# Substitutions in an antibody Fv designed against ribosomal protein L26

The starting design is an antibody Fv modelled with its CDR loops against a largely helical face of ribosomal protein L26 from Hamiltosporidium. Structures and outcomes alike are computed, and none comes from an assay.

Target: MKFNKQVSSSRRKNRKRHFNASEEDRTKTMKCTLSKELRSLYGMRALPICVNDTVEVMRGQFKSIKGRVVEVIYKTYKVHVESCEVTKKSGQKVFMPIYYSNLRIHKLHIDEERMSYINRMVQSKKKVVEITSDTRLEVQ

Starting design: VH: DVQLVESGGGLVQPGGSLRLSCTVSGISGSIVFDTWVRQAPGKGLEYIGYISNLGIERYADSVKGRFTISKDTSKNTVYLQMNSLRAEDTAVYYCARLEFVILNSMLWGQGTLVTVSS VL: DIQMTQSPSTLSASVGDRVTITCQSSQNDDGNIIVSWYQQKPGKAPKLLIYWAKRLQSGVPSRFSGSGSGTEFTLTISSLQPDDFATYYCAGLGYYFLITFGQGTKLEIK

In silico complex, binder last:
Amino acid sequence: MKFNKQVSSSRRKNRKRHFNASEEDRTKTMKCTLSKELRSLYGMRALPICVNDTVEVMRGQFKSIKGRVVEVIYKTYKVHVESCEVTKKSGQKVFMPIYYSNLRIHKLHIDEERMSYINRMVQSKKKVVEITSDTRLEVQ
Amino acid sequence: DVQLVESGGGLVQPGGSLRLSCTVSGISGSIVFDTWVRQAPGKGLEYIGYISNLGIERYADSVKGRFTISKDTSKNTVYLQMNSLRAEDTAVYYCARLEFVILNSMLWGQGTLVTVSS
Amino acid sequence: DIQMTQSPSTLSASVGDRVTITCQSSQNDDGNIIVSWYQQKPGKAPKLLIYWAKRLQSGVPSRFSGSGSGTEFTLTISSLQPDDFATYYCAGLGYYFLITFGQGTKLEIK
């Protein structure tokens, strides 16, 4: 009979995976919808928000303001956007944290990492479409 | 390797129509933009427009309404339909492909000459 | 549409000279304008030299370099060779993937 050592090790590994999966889930959950133009261009409805994206605030006191993403705060699901600032009692201006679901992306910041992400997402969808339309024709 | 071969160029009367073809080898797992670019004799390059593999079409203002880009994926062929041709449309027409994954470069065909004159 | 203004239109130079060609875009987009440089010889399709403003394409001699950001971009040839006499174009890839070419710079032997 095995001693309880394996069970203890398994529980420690499960807590570590849960913590890491939660961080990955938070990153994947912070998808913002794309503008109509971007949806057509990229063939997808939403992408994970990135620093330097240009977004429109869809709700709240900054509704209709467009600005560049300055910071993404995964811990609270909030985003700091240029021109979306409030003045504290001290007179100091700070960014108003905006919940990611209230944002729409109008311009993407494109770098090699993001191109790779978008390409992988398009490849997954294109494979399915090509199998049903183009790749299936090859079999025929 | 992607290869592009244009065909369909020739002599056309003013007011006429002509369809150019571009055979494009290879299917990309990326977003691609199949484009047409023209160059009048002794002049610079002029962008015409594109059709993406997602079906989005965009055109330069100079040719909007007269030129149409289309694609037949079963034949791996991109078309440029040119209507109401004018003498100033005389040019070498290139097809080219821009792949999203490498965004900064186009792969070009060798071009096909279109001459619009009486 | 982005407009790309290229200068000079014609440049006369000798083998061994250092030359610089400038291209200016109509918009300052933080990293959203992708600039490329092309070389074209008579009767041939353009050939890519530089992409992402400064990255050298595989197989292109290292005497070619690109620089710039914001609205101003340059192509530099550090020591001209006989094979470098050609026409050069900048190209701006805009936000919706429309391409705008500069008007070209013809590099002629002096």

The prefixes H: and L: mark the binder's heavy and light chains, each numbered sequentially, and target residues have no prefix. The parent is the best design so far.

H:I31, H:L54, H:I56, H:F100, L:Y95 and L:F97 cover a nonpolar patch that includes L38, L41, Y42, M115 and V122. L:W52 lies against I110, D111 and M115. Salt bridges join L:D29 to K107 and L:R55 to E112.

## L to I at position H:103, Y to W at position L:95

What is the predicted binding outcome of this pair? No meaningful shift, so the parent stays.

In CDR-H3, isoleucine loses leucine's contact with M115. In CDR-L3, tryptophan still rests on K107 but gives up tyrosine's packing on L38 and its hydrogen bond to the H106 backbone. These contacts seem dispensable in this pose.

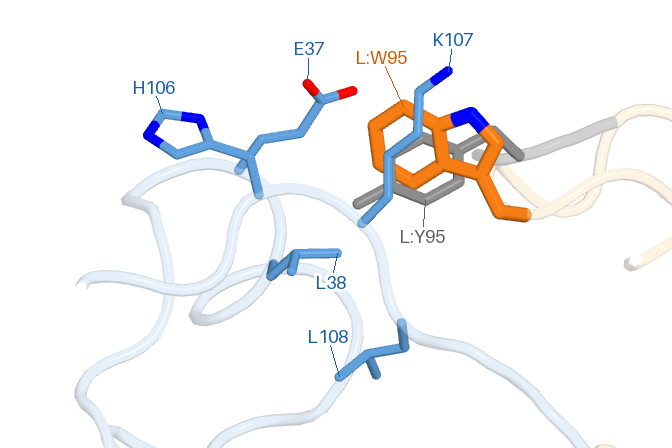
Y to W at L:95 near L38, H106 and K107, with the old side chain gray, the new one orange and target residues blue. These views use one predicted model apiece and draw its polar contacts as dashes; the text follows the consensus of the predictions, so the two can differ.

## L to F at position H:54, R to K at position L:55

Is this variant a predicted gain, loss or wash? A wash, and neither substitution is kept.

Phenylalanine in CDR-H2 keeps leucine's contact with Y42 and extends to G43. Lysine in CDR-L2 preserves the positive charge and the salt bridge to E112. Both residues do much the same job as before.

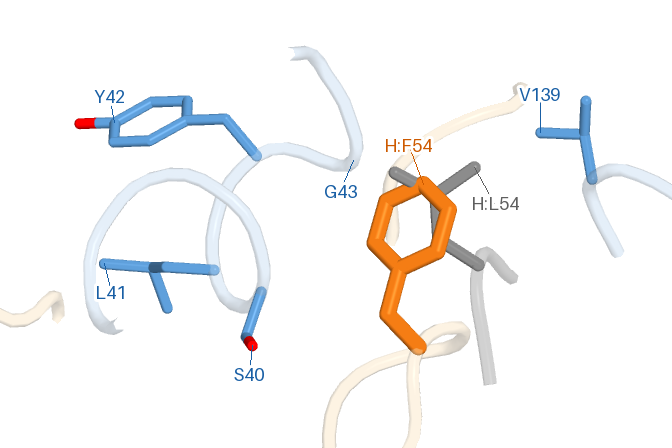
L to F at H:54, beside L41, Y42 and G43.

## S to V at position H:30, L to T at position H:103, W to F at position L:52

Is this variant a weaker or stronger partner in the model? Weaker, it appears, so the parent stands.

Valine in CDR-H1 trades serine's hydrogen bond to N119 for packing on V122, Q123 and K126. Threonine lets go of M115. The smaller ring at L:52 touches E112 and M115 but loses I110 and D111. H:I31 and H:L54 also leave Y42. Thinner nonpolar coverage may be the cost, though no single substitution can be blamed.

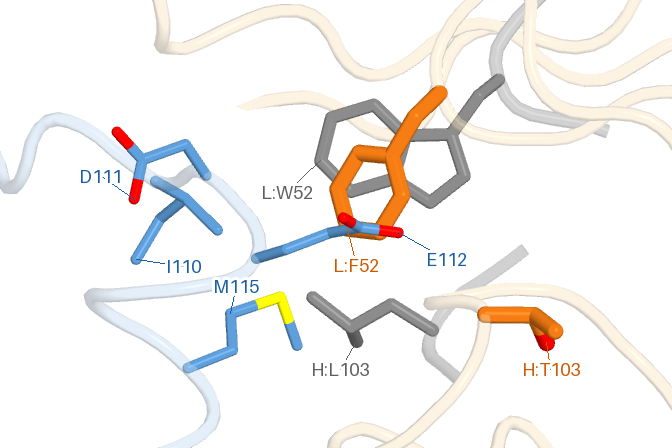
W to F at L:52 and L to T at H:103, with I110, D111, E112 and M115.

## F to V at position H:33, V to D at position H:101, D to L at position L:29

Does predicted binding drop with this trio? Yes, it drops, and all three are discarded.

In the parent, H:F33 grazes L41, H:V101 packs on N119 and L:D29 pairs with K107. The variant cannot be placed reliably, so its contacts are unknown. Leucine cannot form a salt bridge, which is one possible cause.

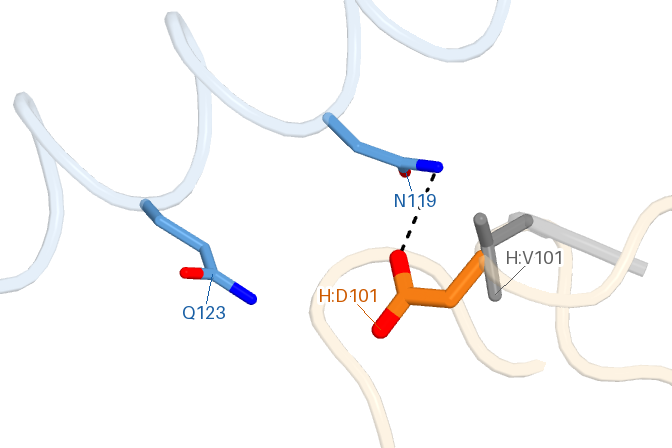
V to D at H:101, with N119 and Q123.

## V to D at position H:101, D to E at position L:29

Are these substitutions bad news for predicted binding? Neither good nor bad, and the parent remains.

Aspartate only brushes N119, where valine packs, while glutamate in CDR-L1 retains the salt bridge to K107. Aspartate at H:101 is thus tolerable, which suggests that the previous loss involves H:33 or L:29.

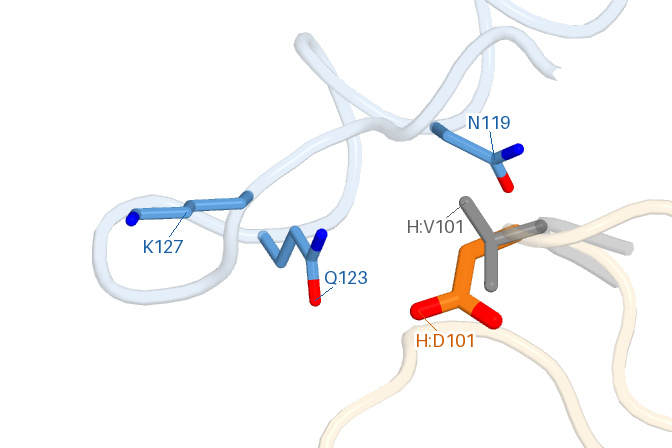
V to D at H:101 near N119, Q123 and K127, with the old binder laid onto the new pose.

## I to R at position H:56, D to T at position L:29

Does this variant enhance predicted binding? No, it reduces binding and is dropped.

A long, charged arginine replaces the isoleucine lying on S40 and L41, and threonine removes the charge facing K107. The model finds no dependable pose. Both variants lacking an acid at L:29 fare badly, which hints that it matters, although each carries other changes.

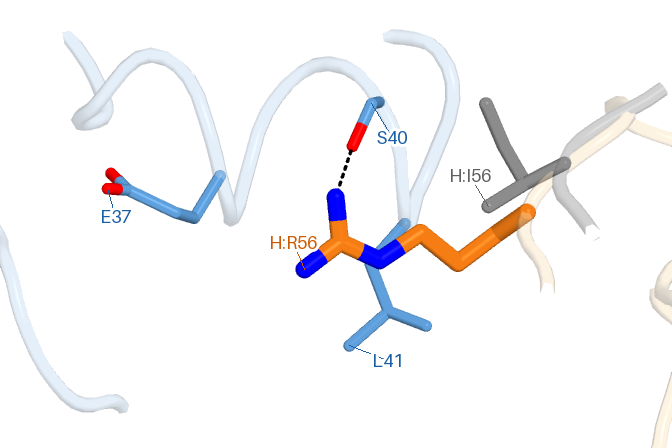
I to R at H:56, with E37, S40 and L41.

## S to G at position H:30, Y to D at position L:96

How does binding fare in the model with this pair? It improves, and the variant becomes the parent.

Glycine gives up the hydrogen bond to N119. Aspartate loses tyrosine's packing on E37 and only skims L41. H:I31 also leaves Y42, but L:Y95 gains packing on I110 and a backbone hydrogen bond to Y42. The smaller residues may let CDR-L3 settle more snugly, though their effects cannot be separated.

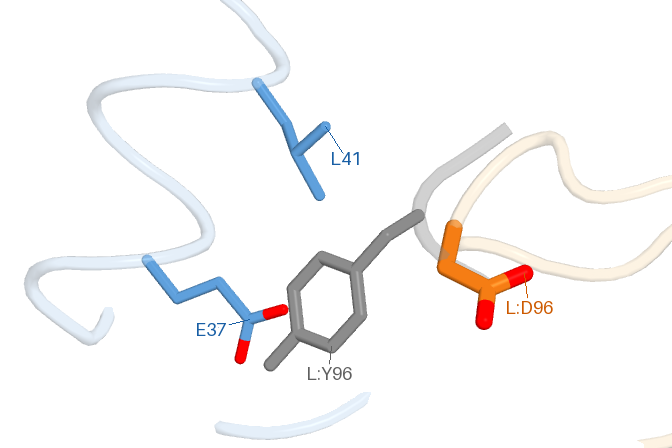
Y to D at L:96, with E37 and L41.

## L to Q at position H:54, N to F at position L:32, W to R at position L:52

Gain, loss or wash for predicted binding? A loss, so the parent is retained.

Glutamine, like the leucine in this parent, makes only glancing contact. L:N32 packs on H109 and I110 and hydrogen-bonds to H109 and the I110 backbone, whereas phenylalanine has no polar group and makes no lasting contact. Arginine keeps M115 but loses tryptophan's hold on I110, D111 and E112. L:Y95 also loses its bond to Y42. The light chain's loosened grip around I110 is a likely cause.

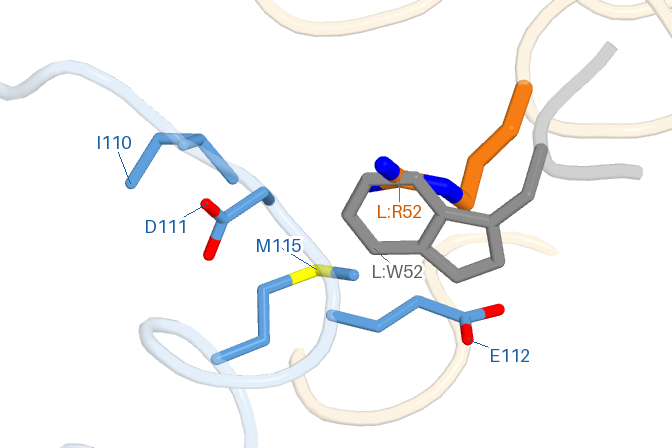
W to R at L:52, with I110, D111, E112 and M115.

## I to T at position H:31, Y to F at position L:95

Is this variant expected to be a weaker or stronger partner? Weaker, it appears, and it is set aside.

The smaller, polar threonine hardly reaches V122, where isoleucine packs. Phenylalanine keeps K107 but loses L38, L108, I110 and the backbone bond to Y42. L:D30 gains contact with R68, apparently too little to compensate. Either substitution could be responsible.

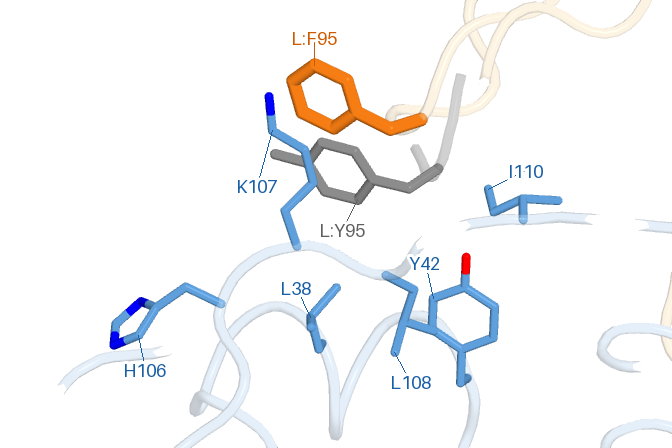
Y to F at L:95, among L38, Y42, K107, L108 and I110.

## I to L at position H:31, L to F at position H:54, V to S at position H:101

Does modelled binding drop here? No, it climbs, and all three are carried forward.

Leucine keeps V122, adds Y42 and forms a backbone hydrogen bond to N119. Phenylalanine turns light contact into packing on Y42, G43 and V122. Serine, like valine, only grazes N119. H:Y50 gains L41, while H:F100 loses Y42 and I118 and L:W52 loses I110. Better coverage of Y42 and V122 plausibly helps, but the credit belongs to the trio.

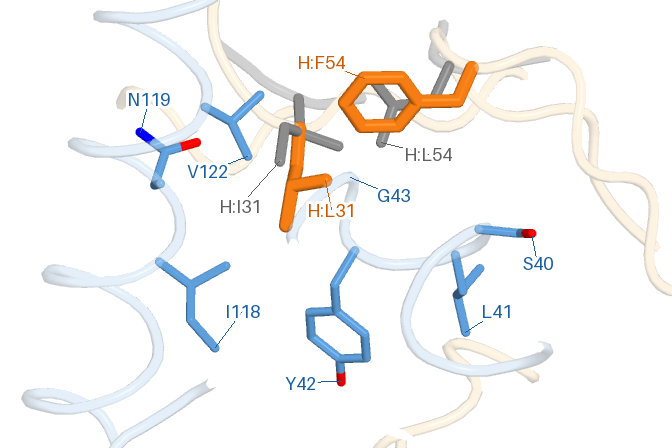
L to F at H:54 and I to L at H:31, around Y42, G43, N119 and V122.

## G to P at position H:29, Y to F at position H:50

Is this pair bad news for binding in the model? Neither good nor bad, so it is not adopted.

Proline packs on Q123, which glycine only brushes, and H:G30 gains a backbone hydrogen bond to K126. Phenylalanine packs on L41 as tyrosine does, so the hydroxyl seems unnecessary. The added contacts bring no evident benefit.

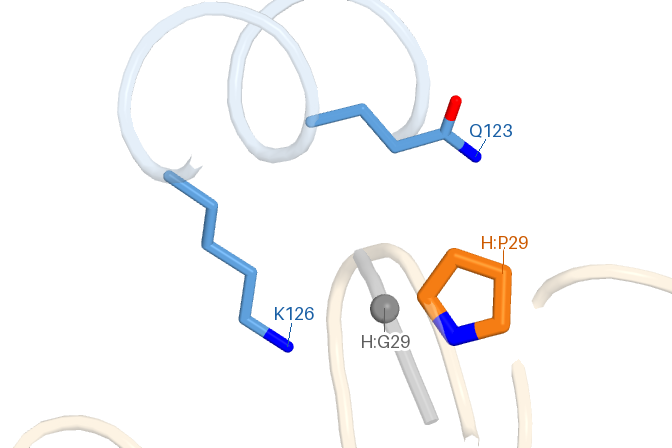
G to P at H:29, with Q123 and K126.

## I to Y at position H:56, S to A at position H:101

Do these substitutions enhance predicted binding? No, it is essentially unaltered, and the parent stays.

Tyrosine keeps S40 and L41 and adds packing and a hydrogen bond to E37. Alanine skims N119 and Q123 just as serine does. The new bond may merely replace one that E37 would make with water.

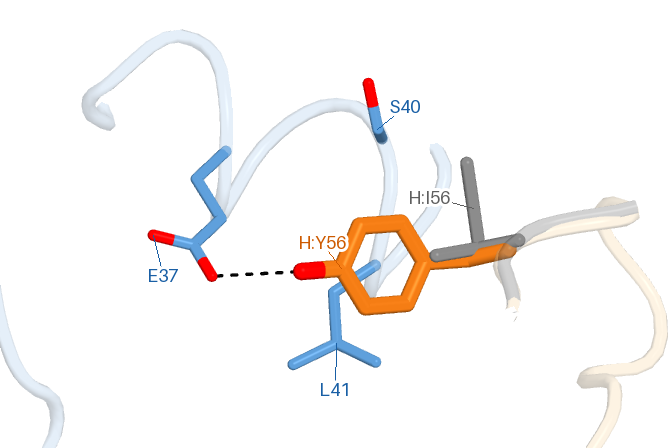
I to Y at H:56, with E37, S40 and L41.

## F to Q at position H:54, S to N at position H:101

What is the computed outcome of this pair? No meaningful shift, and neither is kept.

Glutamine gives up the ring's packing on Y42, G43 and V122. H:N101 gains a backbone hydrogen bond to N119 as H:L31 loses its own, and H:F100 regains I118. Either these changes offset one another or the ring at H:54 matters less than its contacts suggest.

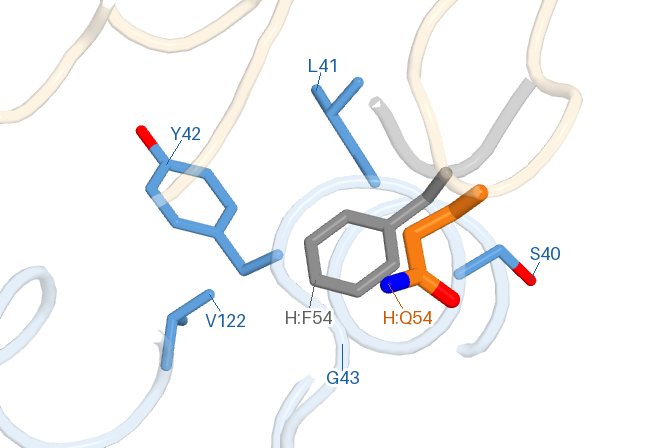
F to Q at H:54, near S40, Y42, G43 and V122.

## I to A at position H:56, L to V at position L:98

Is the prediction a gain, a loss or a wash? A gain, making this variant the parent.

Alanine keeps L41 and releases S40. Neither leucine nor valine at L:98 in CDR-L3 touches the target consistently. The contacts do not explain the improvement, and crowding is a doubtful explanation because tyrosine is tolerated at H:56.

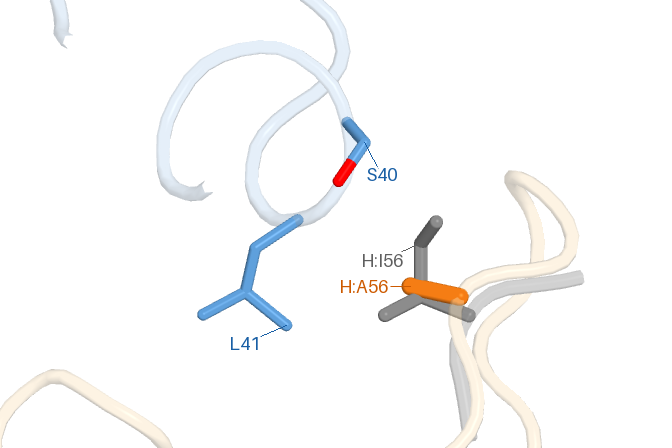
I to A at H:56, with S40 and L41.

## S to I at position H:105, F to M at position L:97

Is this variant a weaker or stronger predicted partner? Apparently neither, so the parent holds.

H:105 in CDR-H3 has no stable target contact with either residue. Methionine keeps M115 but loses phenylalanine's packing on L41 and Y42, while H:F100 gains contact with N119. Heavy-chain coverage of L41 and Y42 may cushion the loss.

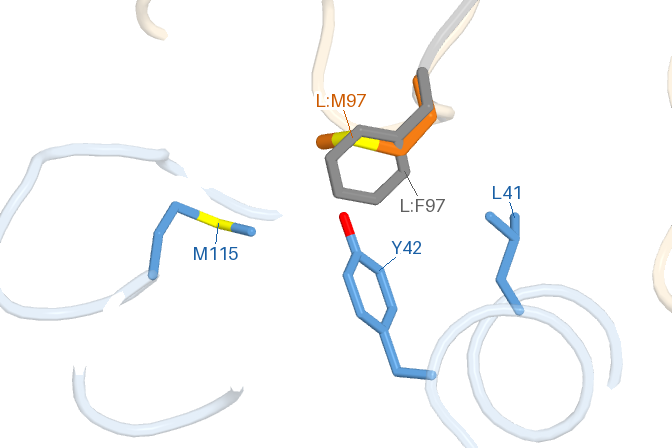
F to M at L:97, with L41, Y42 and M115.

## The resulting design and what the target favors

The best design overall: VH: DVQLVESGGGLVQPGGSLRLSCTVSGISGGLVFDTWVRQAPGKGLEYIGYISNFGAERYADSVKGRFTISKDTSKNTVYLQMNSLRAEDTAVYYCARLEFSILNSMLWGQGTLVTVSS VL: DIQMTQSPSTLSASVGDRVTITCQSSQNDDGNIIVSWYQQKPGKAPKLLIYWAKRLQSGVPSRFSGSGSGTEFTLTISSLQPDDFATYYCAGLGYDFVITFGQGTKLEIK

It carries H:G30, H:L31, H:F54, H:A56, H:S101, L:D96 and L:V98. Its predicted binding is far better than that of the starting design, and the modelled interface is moderately confident.

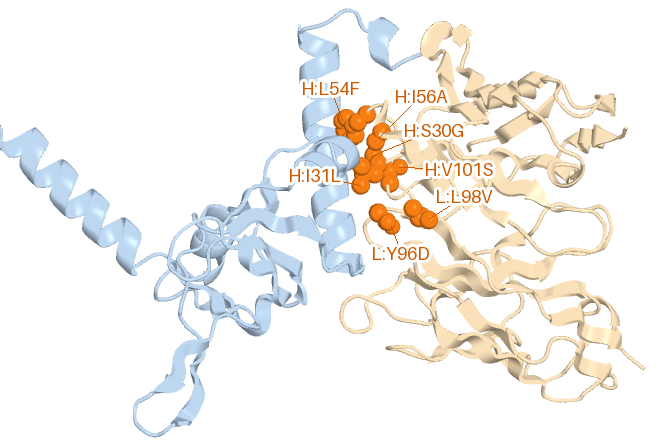
The whole final complex, with the target pale blue, the binder pale orange and side chains that differ from the start as orange spheres.

The predictions favor nonpolar coverage of L41, Y42, M115 and V122, supplied by H:L31, H:F33, H:Y50, H:F54, H:A56, H:F100 and L:F97. Along the stretch from K107 to E112, they favor tyrosine at L:95, a hydrogen-bonding asparagine at L:32 and a broad tryptophan ring at L:52. Complementary charges complete the interface: H:R58 with E37, L:D30 with R68 and L:R55 with E112, where lysine also serves.

Small residues suit H:30, H:56 and L:96 in the combinations tried, while H:54 and H:101 accept varied side chains. The predictions argue against threonine at H:31 paired with phenylalanine at L:95, and against replacing L:N32 or L:W52. They also caution against removing the acid at L:29, although its salt bridge is not among the final contacts. Each warning rests on variants with several substitutions, and extra contacts do not by themselves ensure better predicted binding.